# Nanobody variants against a hemerythrin-like protein

The target was a hemerythrin-like domain-containing protein from Bacteroidota.

Target sequence: MQKDAPAYKGLPTGLEEKAAYASNFYEEDLVTHFAEEEKILKMVVGIQPALDVLIEAIFNEHQELHSLFKLINENPDLAVHLNETGKKLEDHVRKEERELFPMIQESCTEEMMIAIDKSLSAK

Starting nanobody, numbered sequentially: QVQLQESGGGLEQAGDSLRLSCAASGLLFRLFDMGWFRQAPGKEREFVAYISSSGRTTYYTNSVKGRFTISRDNAKNTVYLQMNSLKPEDTAVYYCARGLFMRGLGNEGPDVYWGQGTQVTVSS

Predicted complex (target, then binder):
């Protein structure tokens, strides 16, 4: 992404323009991403107890993020809300990159990963 | 561990076309946003093109709009940059990038991964 145009951080314009950008990002990209990810997570539930705990946390965080993005249009303090939403998303990404995906890779066989990719391709 | 390998760079003449490829290894390629960036000698790395994990959302820097097209093939774990109507100012090392929610969080976080780069040189 351009650092100055579509990126959530570093936009030089007003709060309403940042809110519109965040809402568009949510509707066009984030909703679909969460849905795809949840399909994968449902396929790997039950393989390992530690992974199941993490999967539950990820589902809960998805619900929190859905709520945060939906409230952008109704917030009484837009600047604080956008910052809070951004921080939650950053923490969520770190958890997925550093904990969730490595644990899926460690817990799943190559055959399971192939089946997951096939399932997502057939959608 | 994710690895990104760009290929397809070369020496071209102005007006020519070139297609770059980025092969990604690692878990669940289809979940990640992908992008192309470039760095000319003595300049900072700059954004070129972005494609979302689903392929539905693309963005381009203004200087390449209408000339470059980003695409992805999730079955092959590969992202492409079709570069048409090349200009000398397109000369740079082109880097592939991968991340989660790069459109929302930006492309400079510690969780954005980069390839080694491929050189594109366009002479007049």
């Amino acid at each position: 992404m351009q650092k100055d145009a579509p990126a959530y951080k570093g936009l030089p314009t007003g709060l309403e323009e940042k809110a519109a950008y965040a809402s568009n990002f949510y509707e066009e990209d984030l909703v679909t991403h969460f849905a795809e990810e949840e399909k994968i997570l449902k396929m790997v539930v039950g393989i390992q107890p530690a992974l199941d705990v993490l999967i539950e946390a990820i589902f809960n965080e998805h619900q929190e993020l859905h709520s945060l993005f939906k409230l952008i249009n109704e917030n009484p303090d837009l600047a604080v809300h956008l910052n809070e939403t951004g921080k939650k998303l950053e923490d969520h990404v770190r958890k997925e990159e550093r904990e969730l995906f490595p644990m899926i890779q460690e817990s799943c066989t190559e055959e399971m990963m192939i089946a997951i990719d096939k399932s997502l391709s057939a959608k | 561990q994710v690895q990104l390998q760009e290929s397809g760079g070369g020496l071209e003449q102005a007006g020519d076309s070139l297609r770059l490829s980025c092969a990604a290894s690692g878990l669940l390629f289809r979940l990640f946003d992908m992008g192309w960036f470039r760095q000319a000698p003595g300049k900072e790395r700059e954004f070129v093109a972005y494609i979302s994990s689903s392929g539905r959302t693309t963005y381009y820097t203004n200087s390449v709009k209408g000339r470059f097209t980003i695409s992805r093939d999730n079955a092959k774990n590969t992202v492409y940059l079709q570069m048409n109507s090349l200009k000398p100012e397109d000369t740079a090392v082109y880097y592939c990038a991968r991340g989660l929610f790069m459109r929302g969080l930006g492309n400079e976080g510690p969780d954005v991964y980069w390839g080694q780069g491929t050189q594109v040189t366009v002479s007049s």

All structures and binding outcomes described here were computed, and none was measured.

## Leu28→Tyr and Arg103→Tyr

Binder Leu28 rested on target Ile40 and Met113, while Arg103 hydrogen-bonded to target Tyr21 and Asn24 and formed a salt bridge with Asp29. The variant was predicted to bind far worse than the starting design, which remained the incumbent. It could not be placed reliably on the target, so no contacts explain the loss.

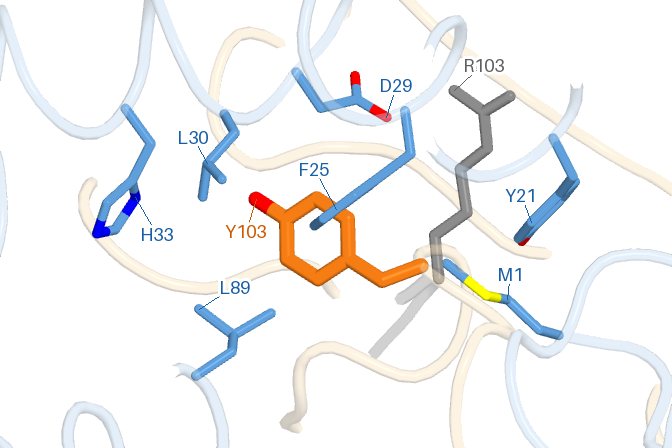
Arg103→Tyr laid onto the earlier pose near target Tyr21, Phe25 and Asp29, with the old side chain gray, the new one orange and target residues blue. Here and below, any dashes link polar atoms that lie close in one sampled model; the discussion ignores those that don't recur across predictions.

## Leu105→His and Glu108→Pro

Binder Leu105 lay against target Leu89, Glu90 and Val93, and Glu108 grazed target Lys3. This pair came out behind in the prediction. The pose shifted, leaving His105 against target Pro6 and Pro108 without a stable partner. Histidine may suit that largely hydrophobic patch less well, although proline could also have distorted the loop.

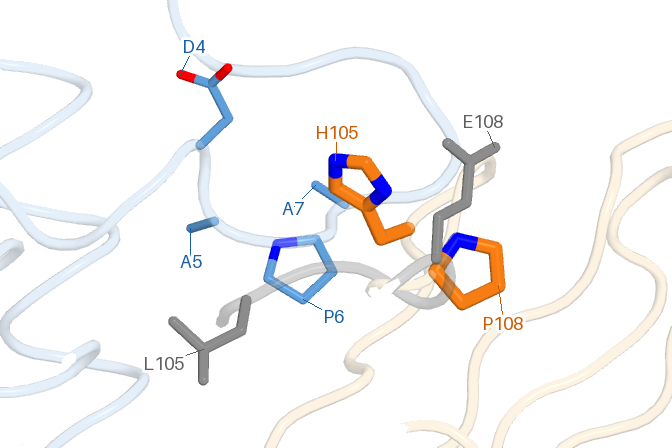
Leu105→His and Glu108→Pro near target Ala5, Pro6 and Ala7, with the old binder laid onto the new pose.

## Leu27→Tyr and Tyr59→Asp

Leu27, in the binder's CDR1 loop, touched target Gln105 and Met113, while Tyr59 in CDR2 brushed target Asn24. The variant was predicted to bind better and became the incumbent.

In a shifted pose, Tyr27 covered target Met113, Ile114 and Asp117, and the backbone of binder Leu28 gained a hydrogen bond to that aspartate. Asp59 hydrogen-bonded to target Tyr8 and formed a salt bridge with Lys9. The broader ring, the new charge pair or both could account for the gain.

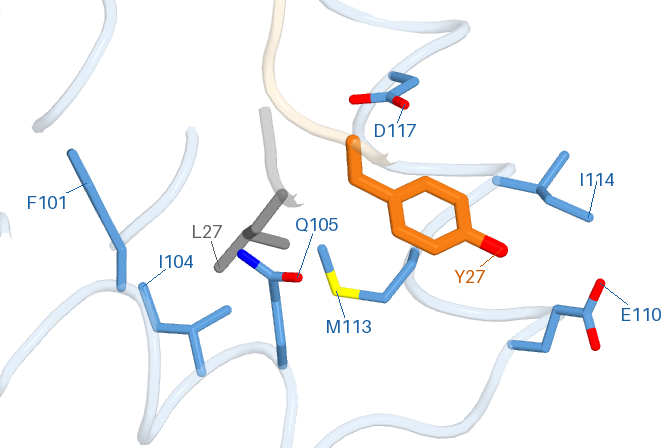
Leu27→Tyr beside target Gln105, Met113, Ile114 and Asp117.

## Leu28→Met and Leu31→Ser

In CDR1, Leu28 contacted target Phe101, Met113 and Asp117, and Leu31 sat among target Glu36, Glu37, Ile40 and Phe101. The prediction put this variant far behind the incumbent. Met28 kept its predecessor's contacts, but Ser31 hardly reached the target, making lost hydrophobic packing at position 31 the likelier cause.

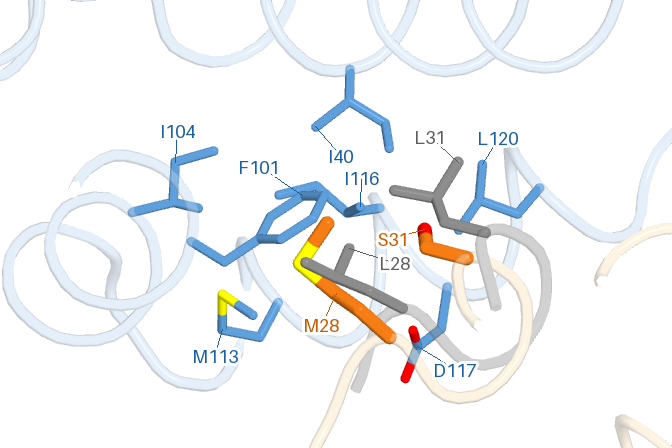
Leu28→Met and Leu31→Ser near target Ile40, Phe101 and Met113.

## Arg56→Ser and Gly104→Tyr

Binder Arg56 only skimmed target Glu28, and Gly104 in CDR3 made marginal contact with target Leu11, Tyr21 and Phe25. This variant was expected to be a stronger binder, and both mutations were carried forward.

Ser56 hydrogen-bonded to the backbone of target Glu28. Tyr104 nestled against target Tyr21, Ala22, Phe25, Phe69 and Leu89. Its ring probably filled a hydrophobic pocket that glycine had left empty, though the serine may also have contributed.

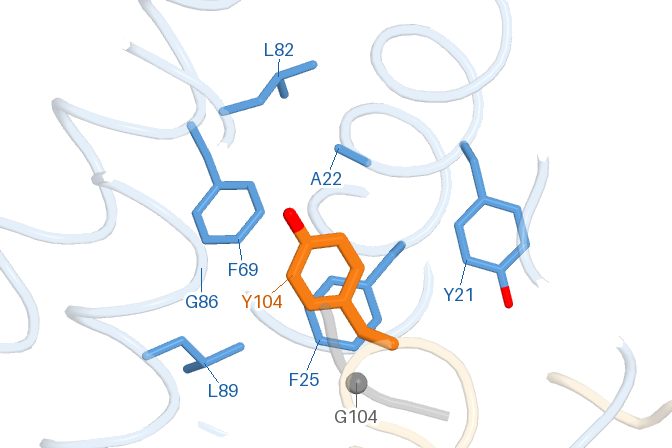
Gly104→Tyr among target Tyr21, Ala22, Phe25, Phe69 and Leu89.

## Phe101→Ile and Tyr104→Ala

The binder's Phe101 packed against target Phe25, Leu30, His33, Leu89 and Val93, beside the pocket holding Tyr104. Without the two rings, the nanobody was predicted to bind worse. The pose moved, Ile101 lost target Leu89, and Ala104 touched only that leucine. The smaller side chains probably filled this surface less completely.

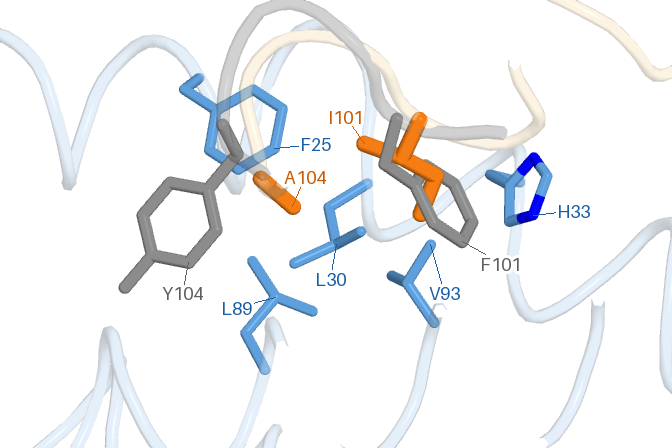
Phe101→Ile and Tyr104→Ala near target Phe25, His33 and Leu89, with the old binder laid onto the new pose.

## Arg103→Asn and Tyr113→Val

Binder Arg103 touched target Tyr8 and Phe25 and made polar links to Tyr21, Asn24 and Asp29. Binder Tyr113 had no consistent contact. The variant came out about level in the prediction and was not adopted. Asn103 kept the backbone hydrogen bond to target Tyr21 and hydrogen-bonded to Asp29, suggesting that a neutral partner can substitute for the salt bridge.

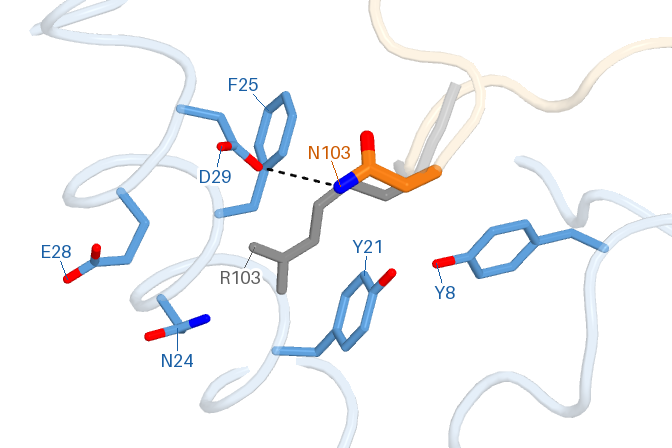
Arg103→Asn beside target Tyr8, Tyr21, Asn24 and Asp29.

## Leu31→Ile and Pro110→Val

Binder Leu31 contacted target His33, Glu36, Glu37, Ile40 and Phe101, while Pro110 lay on target Glu90, Val93 and Arg94. Predicted binding was essentially unchanged, so the incumbent stayed. Val110 only grazed target Arg94. Unlike serine, Ile31 preserved the packing against target Ile40 and Phe101 and the backbone hydrogen bond to His33, which may be this position's essential contacts.

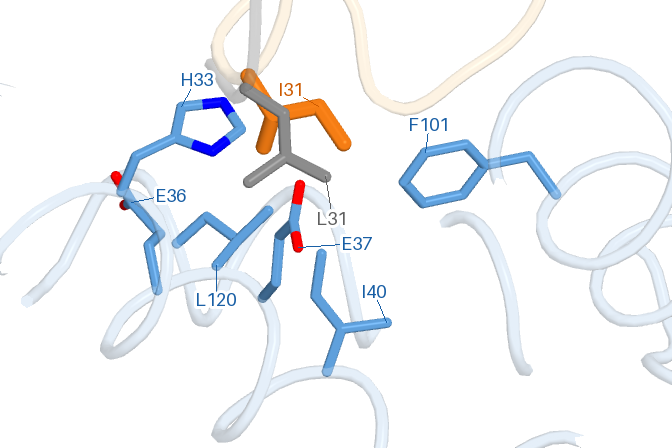
Leu31→Ile among target His33, Ile40 and Phe101.

## Tyr27→Gly and Tyr104→Glu

Binder Tyr27 leaned on target Met113 and Asp117, and Tyr104 occupied the pocket by target Phe25 and Phe69. The result was expected to be a much weaker binder. Gly27 retained little contact. Glu104 hydrogen-bonded to target Tyr21 but sat near the negatively charged Asp29, so repulsion plausibly compounded the lost packing.

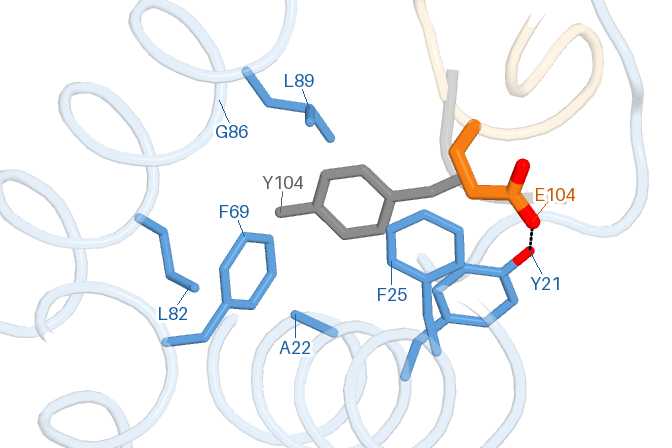
Tyr104→Glu near target Tyr21, Phe25 and Phe69.

## Tyr27→Leu and Tyr104→Gly

The same two binder tyrosines, on target Met113 and Asp117 and in the pocket respectively, reverted to their starting residues. This variant fell behind the incumbent in the prediction. Leu27 touched only target Met113, and Gly104 left the pocket largely vacant. That supported the value of ring packing without separating the two positions.

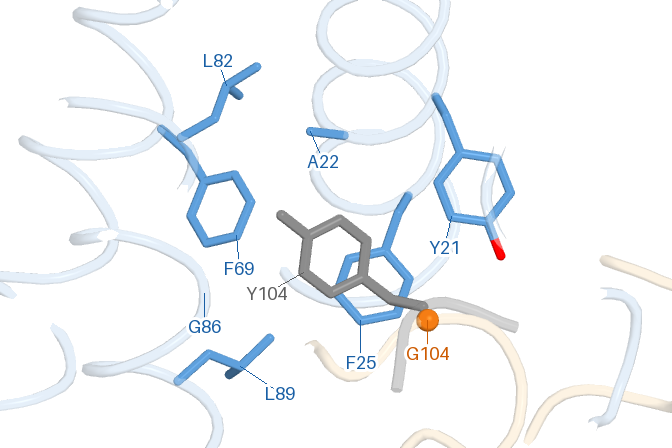
Tyr104→Gly near target Tyr21, Phe25 and Leu89.

## Glu108→Phe and Val112→Ala

In CDR3, Glu108 scarcely reached target Lys3, and Val112 had no lasting target contact. The variant came out ahead in the prediction and replaced the incumbent.

Neither new side chain engaged the target steadily, so direct contacts do not explain the gain. Elsewhere, binder Phe37 met target Pro6, while binder Met102 and the Gly106 backbone engaged target Tyr8. An indirect effect on loop shape is possible.

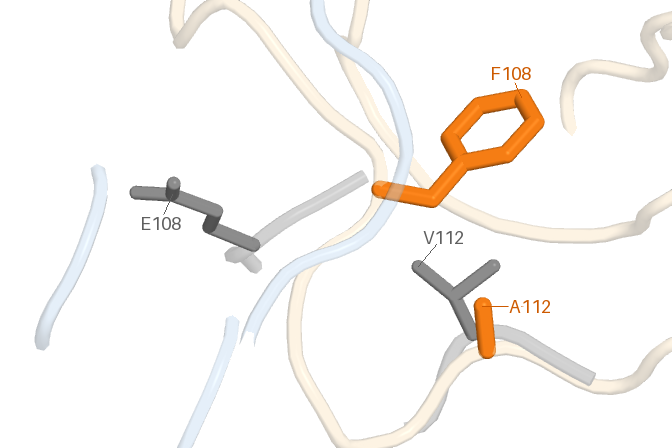
Glu108→Phe and Val112→Ala, with the old binder laid onto the new pose and no target residue close enough to draw.

## Phe32→Val and Gly106→Met

Binder Phe32 touched target Phe101, and Gly106 shared a backbone-to-backbone hydrogen bond with target Tyr8. This pair was predicted to bind far worse. Val32 lost its contact. Met106 kept the bond and added packing along target residues 8–11 and Tyr21, but binder Met102 left target Tyr8. Either the missing ring or the loss of glycine's flexibility may have outweighed the added contacts.

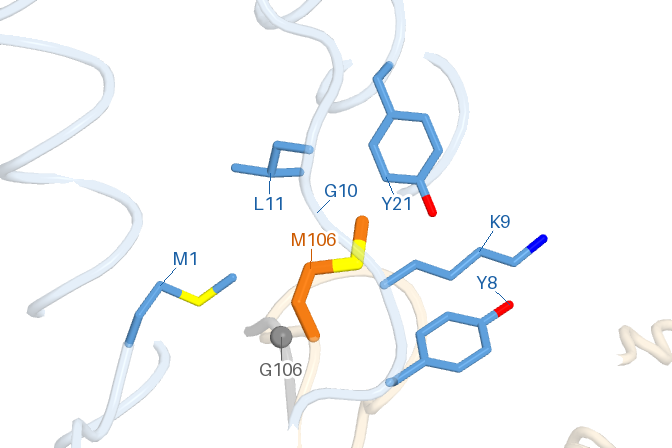
Gly106→Met beside target Tyr8, Lys9, Gly10, Leu11 and Tyr21.

## Ser53→Tyr and Asp111→Tyr

Binder Ser53 lightly touched target His33. Asp111 formed a salt bridge with target Arg98, despite lying close to Glu97. The variant finished far behind in the prediction. In an altered pose, Tyr53 met target His33 and Tyr111 met target Arg94, while binder Thr57 lost its hydrogen bond to target Asp29. The broken salt bridge and the added bulk were both plausible causes.

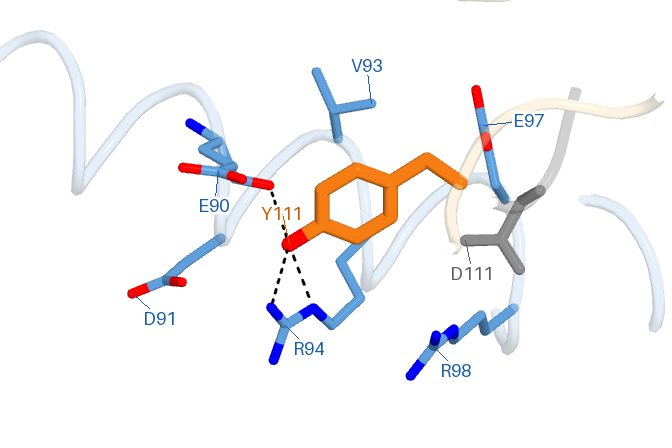
Asp111→Tyr near target Arg94, Glu97 and Arg98.

## Met102→Trp and Gly106→Trp

Both binder residues engaged target Tyr8, Met102 by packing and Gly106 through its backbone. With two tryptophans, the nanobody was expected to be a far weaker binder. No dependable pose emerged, so crowding within CDR3 is only a conjecture.

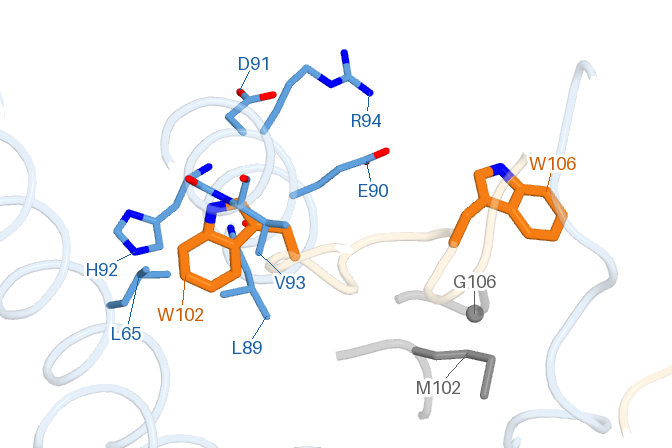
Met102→Trp and Gly106→Trp laid onto the earlier pose near target Leu89, Glu90 and Val93.

## Phe32→Trp and Asp59→Glu

Binder Phe32 rested on target Phe101, while Asp59 held target Tyr8 and Lys9. The variant was predicted to bind worse. Glu59 kept target Tyr8 but lost the Lys9 salt bridge, suggesting that side-chain length mattered as well as charge. Trp32 added target Glu97 but may have disturbed neighbouring binder Leu31, which lost its backbone hydrogen bond to target His33.

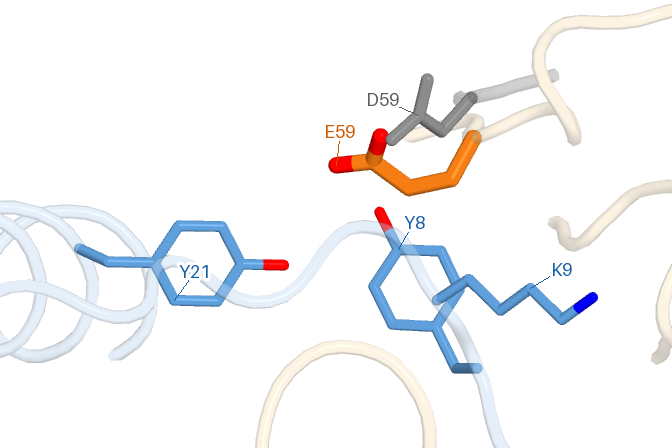
Asp59→Glu beside target Tyr8, Lys9 and Tyr21.

## Tyr50→Glu and Arg103→Lys

Both binder residues packed against target Tyr8, and Arg103 also bonded to target Tyr21, Asn24 and Asp29. In the prediction, this variant came out far behind. Glu50 hardly touched target Tyr8, and Lys103 lay on target Tyr8 and Leu11 without those polar links. Positive charge alone apparently could not preserve them, although the loss of Tyr50 may share responsibility.

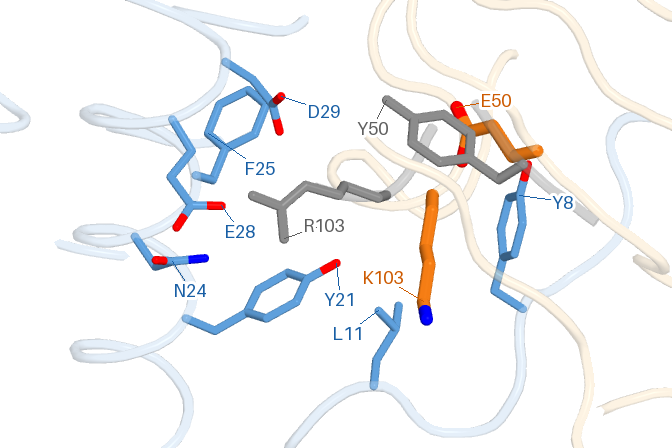
Tyr50→Glu and Arg103→Lys near target Tyr8, Leu11, Asn24 and Asp29.

## The resulting design and what the predictions favor

The best design carried Leu27→Tyr, Arg56→Ser, Tyr59→Asp, Gly104→Tyr, Glu108→Phe and Val112→Ala. It was predicted to bind far better than the start, with a confidently modelled interface.

Final sequence: QVQLQESGGGLEQAGDSLRLSCAASGYLFRLFDMGWFRQAPGKEREFVAYISSSGSTTDYTNSVKGRFTISRDNAKNTVYLQMNSLKPEDTAVYYCARGLFMRYLGNFGPDAYWGQGTQVTVSS

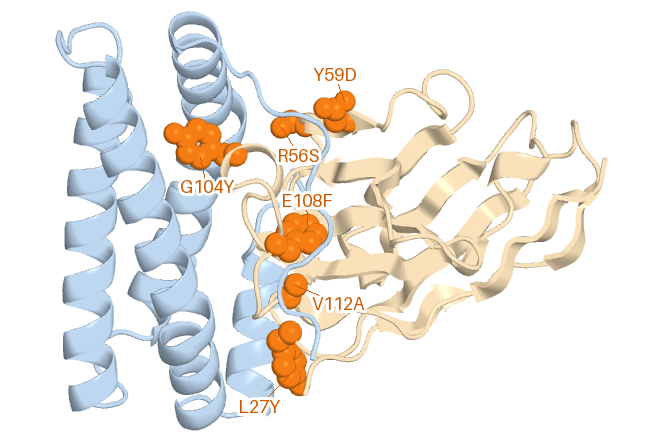
The final complex, with the target pale blue, the binder pale orange and side chains that differ from the start as orange spheres.

Because mutations came in pairs, preferences at single positions remain inferences. The predictions favored aromatic rings at binder positions 101 and 104 against the target's Phe25–Leu89 patch, with leucine at 105 alongside. In CDR1 they favored Tyr27, Leu28, leucine or isoleucine at 31, and Phe32, together covering target Ile40, Phe101 and Met113.

The preferred polar contacts joined binder Asp59 to target Tyr8 and Lys9, Ser56 to the target Glu28 backbone, arginine or asparagine at 103 to target Tyr21 and Asp29, and Asp111 to target Arg98. Binder Phe108 and Ala112 were favored as a pair, without steady contacts.

The predictions argued against small or acidic residues at binder position 104, serine at 31 and bulky replacements for Gly106. Even conservative swaps at 59 and 103 lost salt bridges, so this target appeared to need the right side-chain geometry as well as the right charge.